Target, a GroES-family chaperonin from an uncultured Caudovirales phage: MLINKNTVASGDIACFKLVNGDEIVAKVVELLGDGFLVNRPCTVIPSQQGLGLMQSLISADINTNITLSKSHVIMYAPVITDIENHYIRTTTGIQPAKSGIIT

Starting nanobody: QVQLQESGGGLVQPGGSLRLSCAASGSTSLIDLMGWYRQAPGKQRELVAAIDTDGNTEYADSVKGRFTISRDNAKNTVYLQMNSLKPEDTAVYYCTAEDFEGMWFYWGQGTQVTVSS

Predicted structure:
């Protein structure tokens, strides 16, 4: 199994554009042959000067890894640094950076 | 929704100083963390400094001791005092804001800082 051109790897926070037009941000747990195993998928809600992240499956156990089918993903990529930091803060309640920030 | 307006960028010689300001308007009552990211040409954005409503701060290692972030909660305004500027500080500086509960992240249009002789 060789992943030469894949810009997304296990452990990454990535965005996924779905066939229905939604964009999802999630932590990639594992790359599957037919999709992605992800944790804490959030649907992107666009704003003129920002974005919101809303849990994609609000009735599912928040700790459950979720399969995202590749057949319904148009495109995907790692997120930019400021969105990665925001996602981590939102999904864990812990700032991943240094001391001095209390969230 | 929140709108962010940056000001204070410009051209400065190495060793000089600039002060950036960013005012937030709109639905500002839930904003917790405000801060600054910067992006140099061909690079990804990086955190520069952040400050929460209680005054707790974080700085990138590359700016510690030279940059100071501060905040006026009554005006919903964050400031970045940049001293001892170096050419590697040249970038577009983006103001950012995050709210406590709504998972909202906002950024401004950016202000250019150029440090060259």
């Amino acid at each position: 199994m060789l992943i030469n051109k894949n810009t997304v790897a296990s452990g990454d926070i990535a965005c996924f554009k779905l066939v229905n037009g939604d964009e999802i941000v999630a932590k990639v747990v594992e790359l599957l042959g037919d999709g992605f195993l992800v944790n804490r998928p959030c649907t992107v809600i666009p704003s003129q000067q920002g974005l919101g992240l809303m849990q994609s499956l609000i009735s599912a156990d928040i700790n459950t890894n979720i399969t995202l089918s590749k057949s319904h993903v148009i495109m995907y990529a790692p997120v930019i640094t400021d969105i990665e930091n925001h996602y981590i803060r939102t999904t864990t309640g812990i700032q991943p950076a240094k001391s001095g920030i209390i969230t | 929704q929140v709108q962010l307006q940056e000001s204070g960028g410009g051209l400065v010689q190495p060793g000089g100083s600039l002060r950036l300001s960013c005012a937030a308007s709109g639905s500002t009552s839930l904003i917790d963390l405000m801060g600054w990211y910067r992006q140099a040409p061909g690079k990804q954005r990086e955190l520069v400094a952040a400050i929460d409503t209680d005054g707790n701060t974080e700085y990138a290692d590359s700016v510690k001791g030279r940059f100071t972030i501060s905040r006026d909660n009554a005006k919903n305004t964050v400031y970045l005092q940049m001293n001892s500027l170096k050419p590697e500080d040249t970038a577009v500086y983006y103001c950012t804001a995050e709210d406590f509960e709504g998972m909202w992240f906002y950024w401004g249009q950016g202000t250019q800082v150029t440090v060259s002789s």

The site combined a strand-and-loop stretch of the target (Ile45 to Leu53), offering backbone hydrogen bonds and nonpolar surface, with a largely polar helix bearing target Asp82, His86 and Arg89. Both chains were numbered sequentially, without an antibody scheme. All structures and changes in binding were computed, and none was checked by experiment.

Step 1 made G102S and F105L in CDR3, a pair predicted to be strongly advantageous. Like the phenylalanine, Leu105 formed a backbone hydrogen bond with target Leu51 and lay against target Ile83 and His86, but it no longer touched target Asp82. Ser102 only grazed target Leu53. Binder Phe100 and Trp104 gained contacts, suggesting a better-seated loop, although binder Asp32 lost a salt bridge and Leu4 a hydrogen bond. This design became the parent, the best so far and the basis of further steps until bettered.

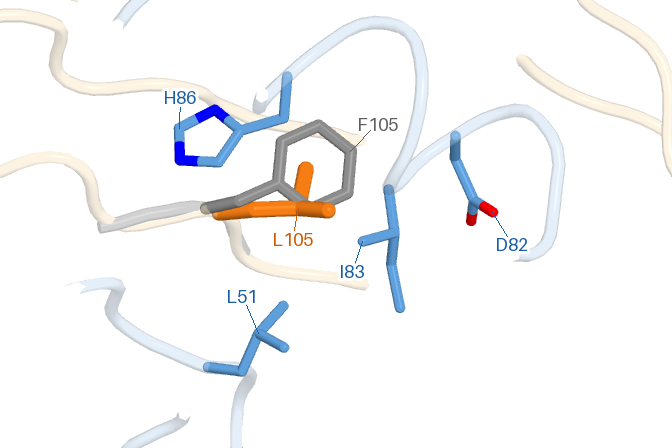
F105L (old side chain gray, new orange) with target Leu51, Asp82, Ile83 and His86 (blue). Each close-up shows one of several predicted models, with close polar atoms joined by dashes; only those that persist from model to model count as bonds in the text.

Step 2, E98R and L105P in CDR3, was predicted to be severely damaging. Glu98 had hydrogen-bonded to target His86 and formed a salt bridge with target Arg89. The variant could not be placed reliably, but arginine would be expected to repel Arg89, and proline lacks the amide hydrogen used in strand pairing.

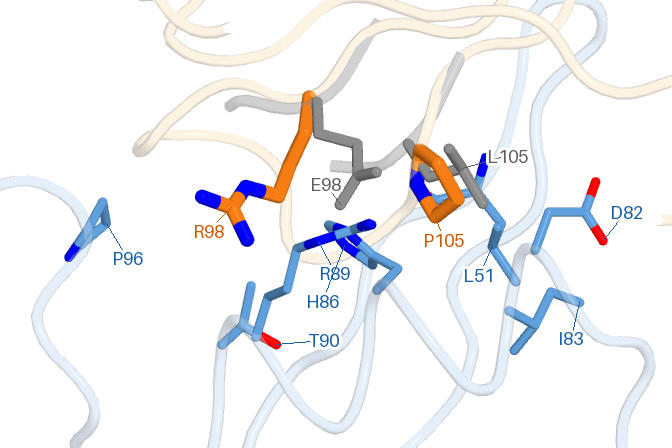
L105P and E98R overlaid on the parent's pose, near target Leu51, His86 and Arg89.

Severe damage was also predicted for step 3, M34E in CDR1 with W104L in CDR3. Met34 had made no stable target contact, whereas Trp104 had covered target Ile45, Ser47 and Gly50 to Gly52. Leucine probably could not span that surface, though no dependable pose emerged.

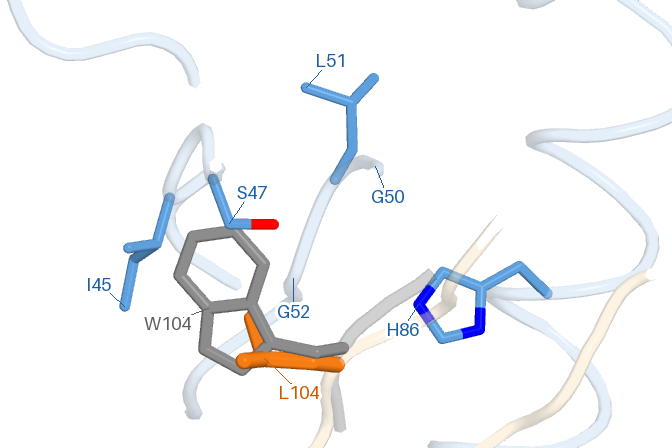
W104L beside target Ile45, Ser47 and Gly50 to Gly52.

Step 4 combined L33G in CDR1 with D99N in CDR3 and was predicted to be very damaging. Glycine lost the leucine's packing against target Arg89, while residue 99 remained marginal, brushing target His86 and now Thr90. New contacts by binder Phe100 and Met103 apparently did not compensate.

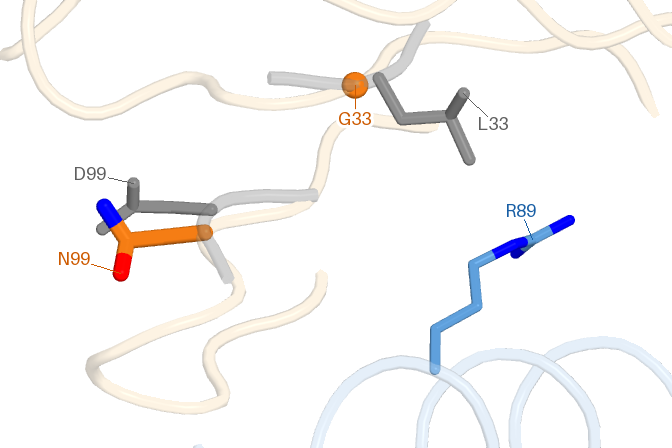
D99N and L33G with target Arg89.

In step 5, the CDR3 replacements F100I and L105K were predicted to be highly damaging. Residue 100 shifted from target Arg89 to Thr90. Lys105 kept the backbone bond and gained a salt bridge with target Asp82, but left target Ile83 and approached the positive Arg89. That repulsion, with hydrogen bonds lost by binder framework residues Tyr37 and Arg45, may have outweighed the new bridge.

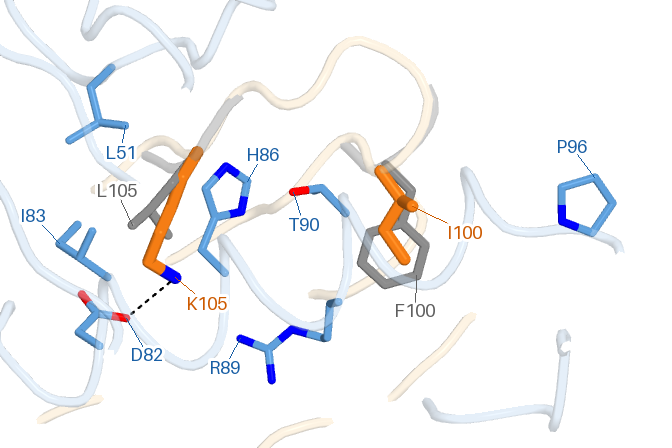
L105K and F100I among target Asp82, Ile83, Arg89 and Thr90.

Step 6, L33N in CDR1 and N56Q in CDR2, was predicted to be damaging. The polar Asn33 scarcely reached target Arg89, and Gln56 lost the asparagine's contact with target Gly100. Leucine plausibly better suited the arginine's aliphatic stem.

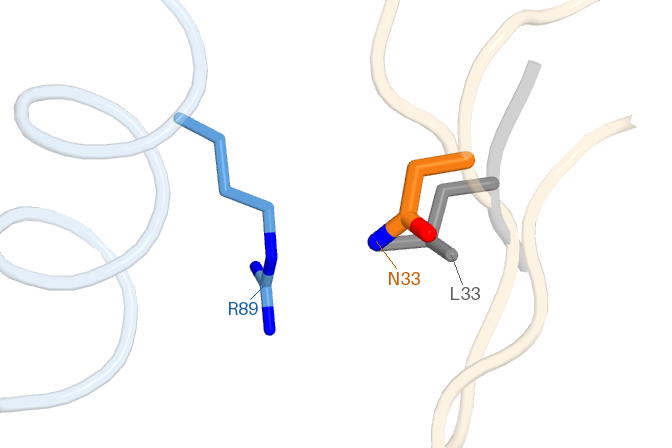
L33N beside target Arg89.

Step 7 introduced N56K in CDR2 and F100L in CDR3, which were predicted to be tolerated, with essentially no change. Leu100 preserved packing on target Arg89 and added Thr90, so an aromatic ring seemed unnecessary. Lys56 also lost target Gly100, pointing to residue 33 as the likelier problem in step 6. The parent was retained.

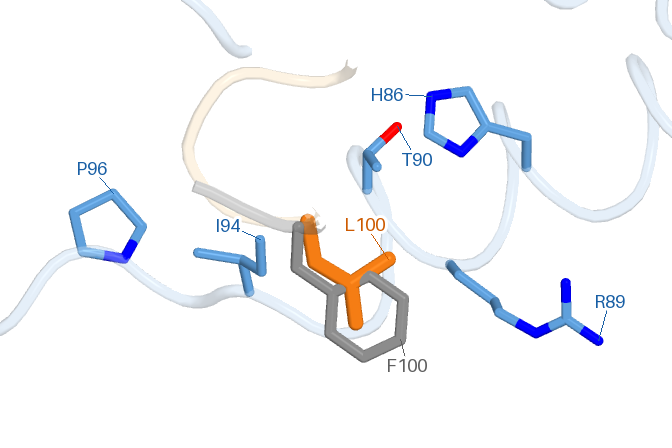
F100L with target His86, Arg89 and Thr90.

For step 8, T57A in CDR2 and D99T in CDR3, the prediction was severe damage. Thr57 had made no stable contact and Asp99 had only skimmed target His86, so the contacts did not explain why the pose became uncertain.

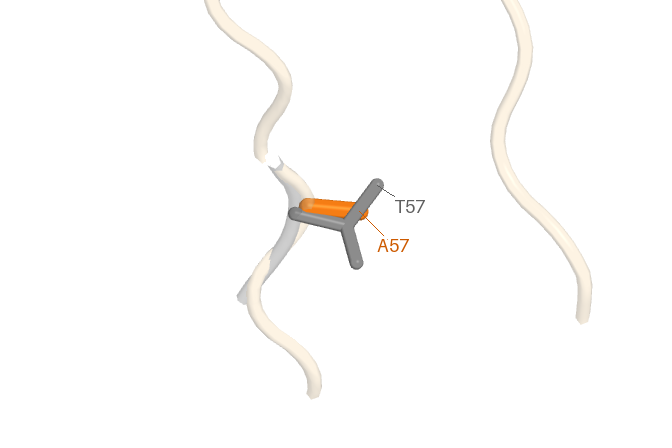
T57A overlaid on the parent's pose, with no target residue near enough to draw.

Step 9 paired E58I in CDR2 with L105S in CDR3 and was predicted to be strongly damaging. No reliable complex was obtained. Isoleucine removed the charge that had paired with target Arg89, and serine the nonpolar bulk against target Ile83 and His86; either could have been responsible.

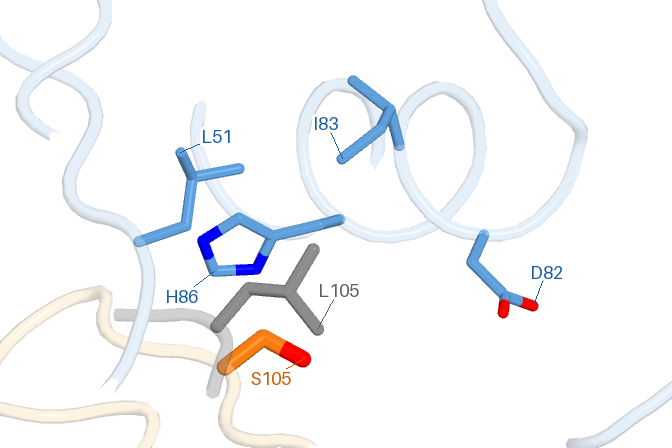
L105S with target Leu51, Asp82, Ile83 and His86.

The CDR3 replacements of step 10, S102G and W104F, were predicted to be very damaging. The restored Gly102 made backbone hydrogen bonds to target His86 and Thr90, but the smaller ring of Phe104 missed target Ile45 and Gly50. Binder Phe100 and Met103 also lost packing, suggesting a looser fit along the loop.

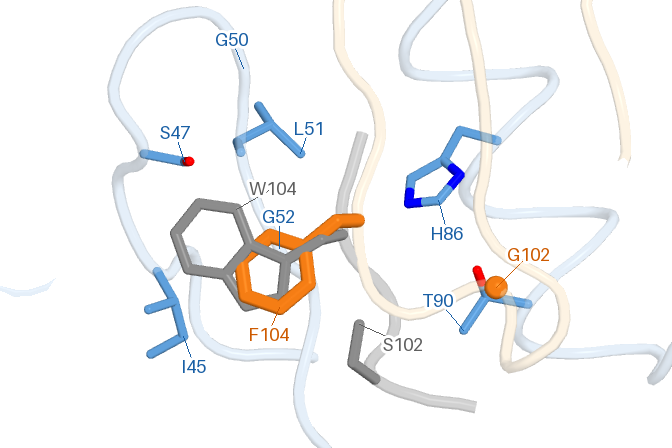
W104F and S102G near target Ile45, Gly50, His86 and Thr90.

Step 11 brought L33I in CDR1 and Y106G in CDR3, with severe damage predicted. Ile33 still rested on target Arg89, but Gly106 only grazed target Gln49, where tyrosine had packed, and binder Trp104 lost target Ile45, Ser47 and Gly50. A flexible glycine may have left its neighbor poorly positioned.

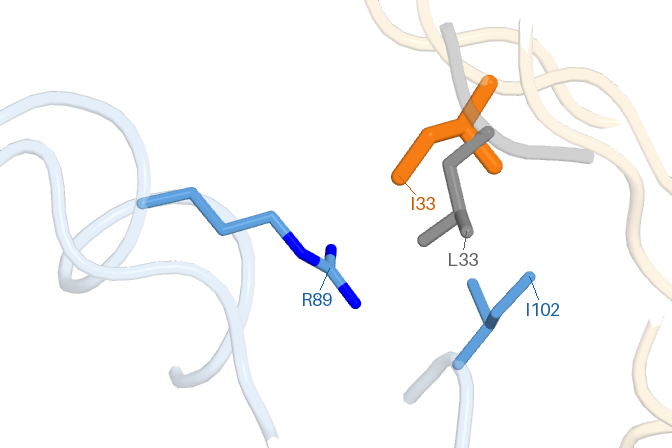
L33I with target Arg89 and Ile102.

Step 12, L33E in CDR1 with D99N in CDR3, was predicted to be highly damaging. Although Leu33 had lain against the positive target Arg89, this acidic variant gave no trustworthy pose. Because step 4 shared D99N, the two positions' effects could not be separated.

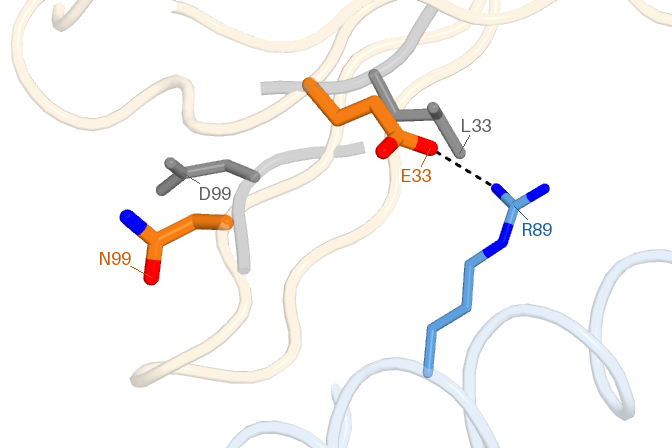
L33E and D99N with target Arg89.

In step 13, T57N in CDR2 and E98Y in CDR3 were predicted to be severely damaging. The pose was unresolved. Thr57 had made no steady contact, so the likelier cause was tyrosine's inability to reproduce the glutamate's salt bridge with target Arg89.

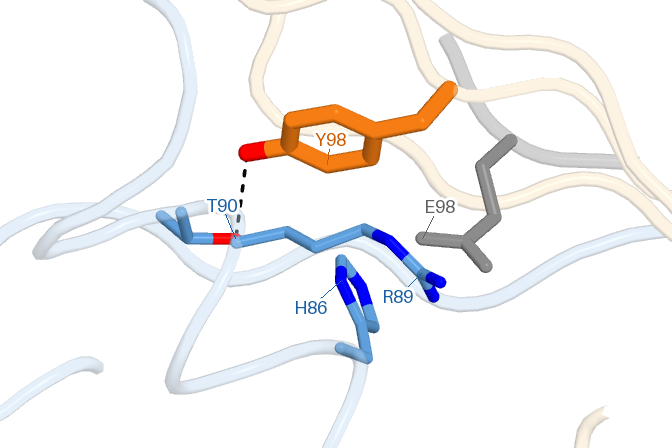
E98Y beside target His86, Arg89 and Thr90.

Step 14 made L105I and Y106W in CDR3, together predicted to be advantageous. Ile105 kept the backbone bond and the contact with target His86, exchanging packing on target Ile83 for Leu51 and Asp82. The broader Trp106 covered target Gly50 as well as Gln49, and binder Arg45 gained packing on target Asp82. Either replacement may have improved the fit, and both were carried into the new parent.

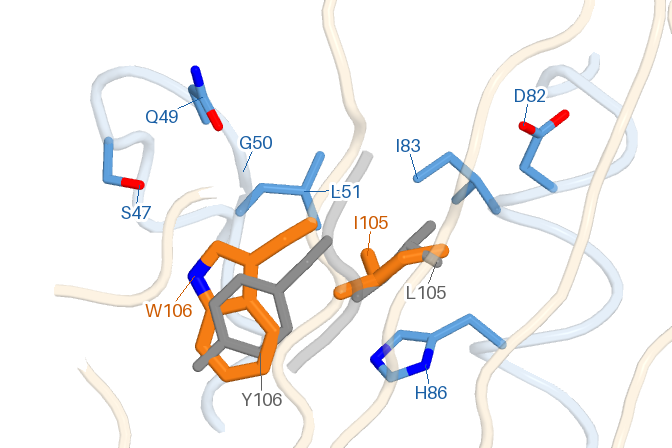
L105I and Y106W with target Gln49, Gly50, Leu51, Asp82 and His86.

Damage was predicted for step 15, T57Y in CDR2 with I105A in CDR3. Residue 57, previously just touching target Lys98, now lay on target Gly100. Ala105 retained the backbone bond but stopped packing on target Leu51 and Asp82, suggesting that a methyl group was too small.

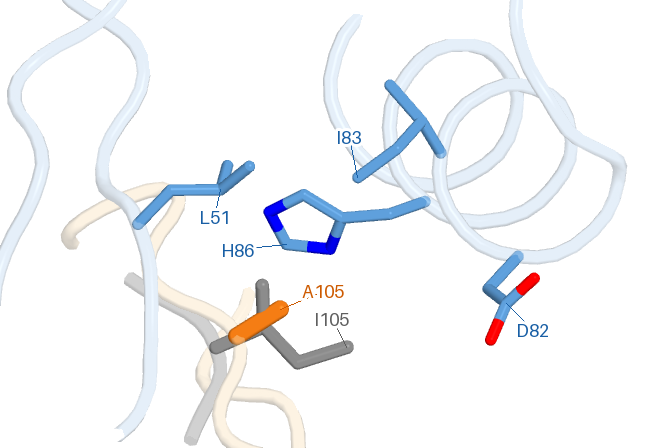
I105A with target Leu51, Asp82, Ile83 and His86.

Step 16, F100D and W104F in CDR3, was predicted to be strongly damaging. It put a charge where Phe100 had packed on target Arg89 and again shrank the ring lying along the target strand. Lost nonpolar contact was plausible, but no reliable pose was available to show it.

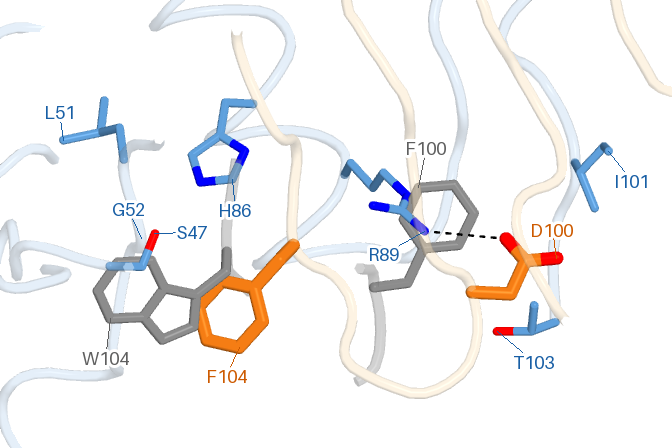
W104F and F100D near target Ser47, Leu51, Gly52 and Arg89.

Step 17 joined T57P in CDR2 to E98Q in CDR3, a combination predicted to be very damaging. Placement was again uncertain. Glutamine keeps glutamate's shape without its charge, suggesting that the bridge to target Arg89 mattered, although proline might also have distorted CDR2.

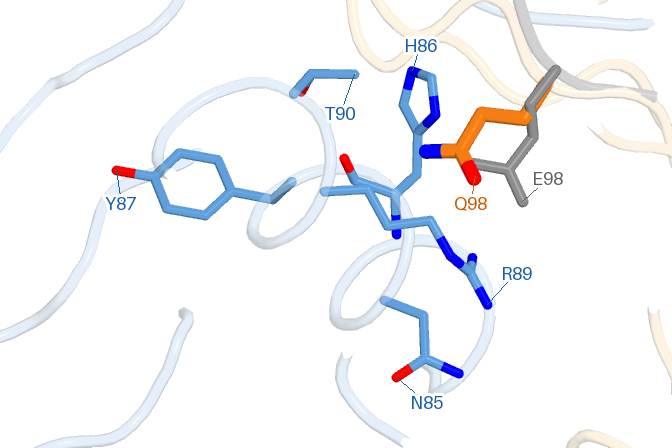
E98Q overlaid on the parent's pose, beside target His86 and Arg89.

In step 18, E58I in CDR2 and W104L in CDR3 were predicted to be severely damaging. They removed an acidic partner of target Arg89 and the indole spanning target Ile45 and Gly50 to Gly52. With no credible pose, neither loss could be singled out.

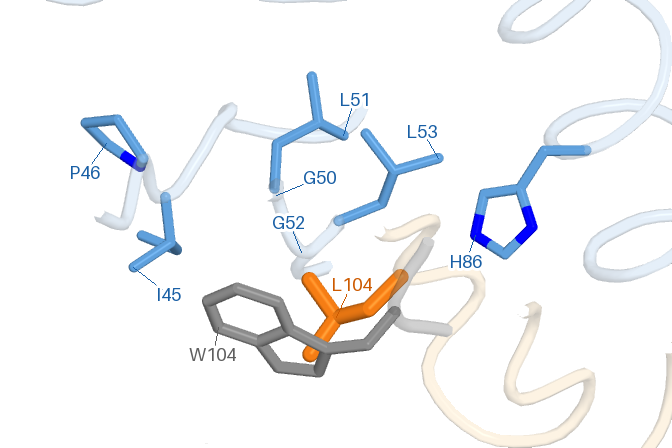
W104L overlaid on the parent's pose, near target Ile45 and Gly50 to Leu53.

The best design came from step 14, carried G102S, F105I and Y106W, and was predicted to bind far better than the start: QVQLQESGGGLVQPGGSLRLSCAASGSTSLIDLMGWYRQAPGKQRELVAAIDTDGNTEYADSVKGRFTISRDNAKNTVYLQMNSLKPEDTAVYYCTAEDFESMWIWWGQGTQVTVSS

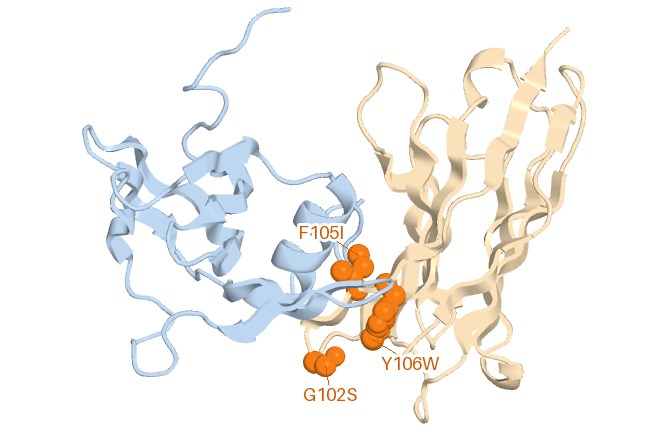
The final complex, with the target pale blue, the binder pale orange and side chains differing from the start as orange spheres.

Overall, the predictions favored a binder whose Met103, Ile105 and Trp107 paired by backbone with target Leu53, Leu51 and Gln49. Along that stretch of the binder they preferred tryptophan at 104, a branched aliphatic residue at 105 and a large aromatic at 106. Target Arg89 was best met by glutamates at binder positions 58 and 98, leucine at 33 and phenylalanine or leucine at 100, while framework Tyr37 and Arg45 held the same helix. Since replacements came in pairs, these individual preferences remained inferences. The predictions disfavored removing either glutamate's charge, shrinking 104 or 106, replacing Asp99, and placing small, polar or charged residues at 33 or 105, or proline at 105.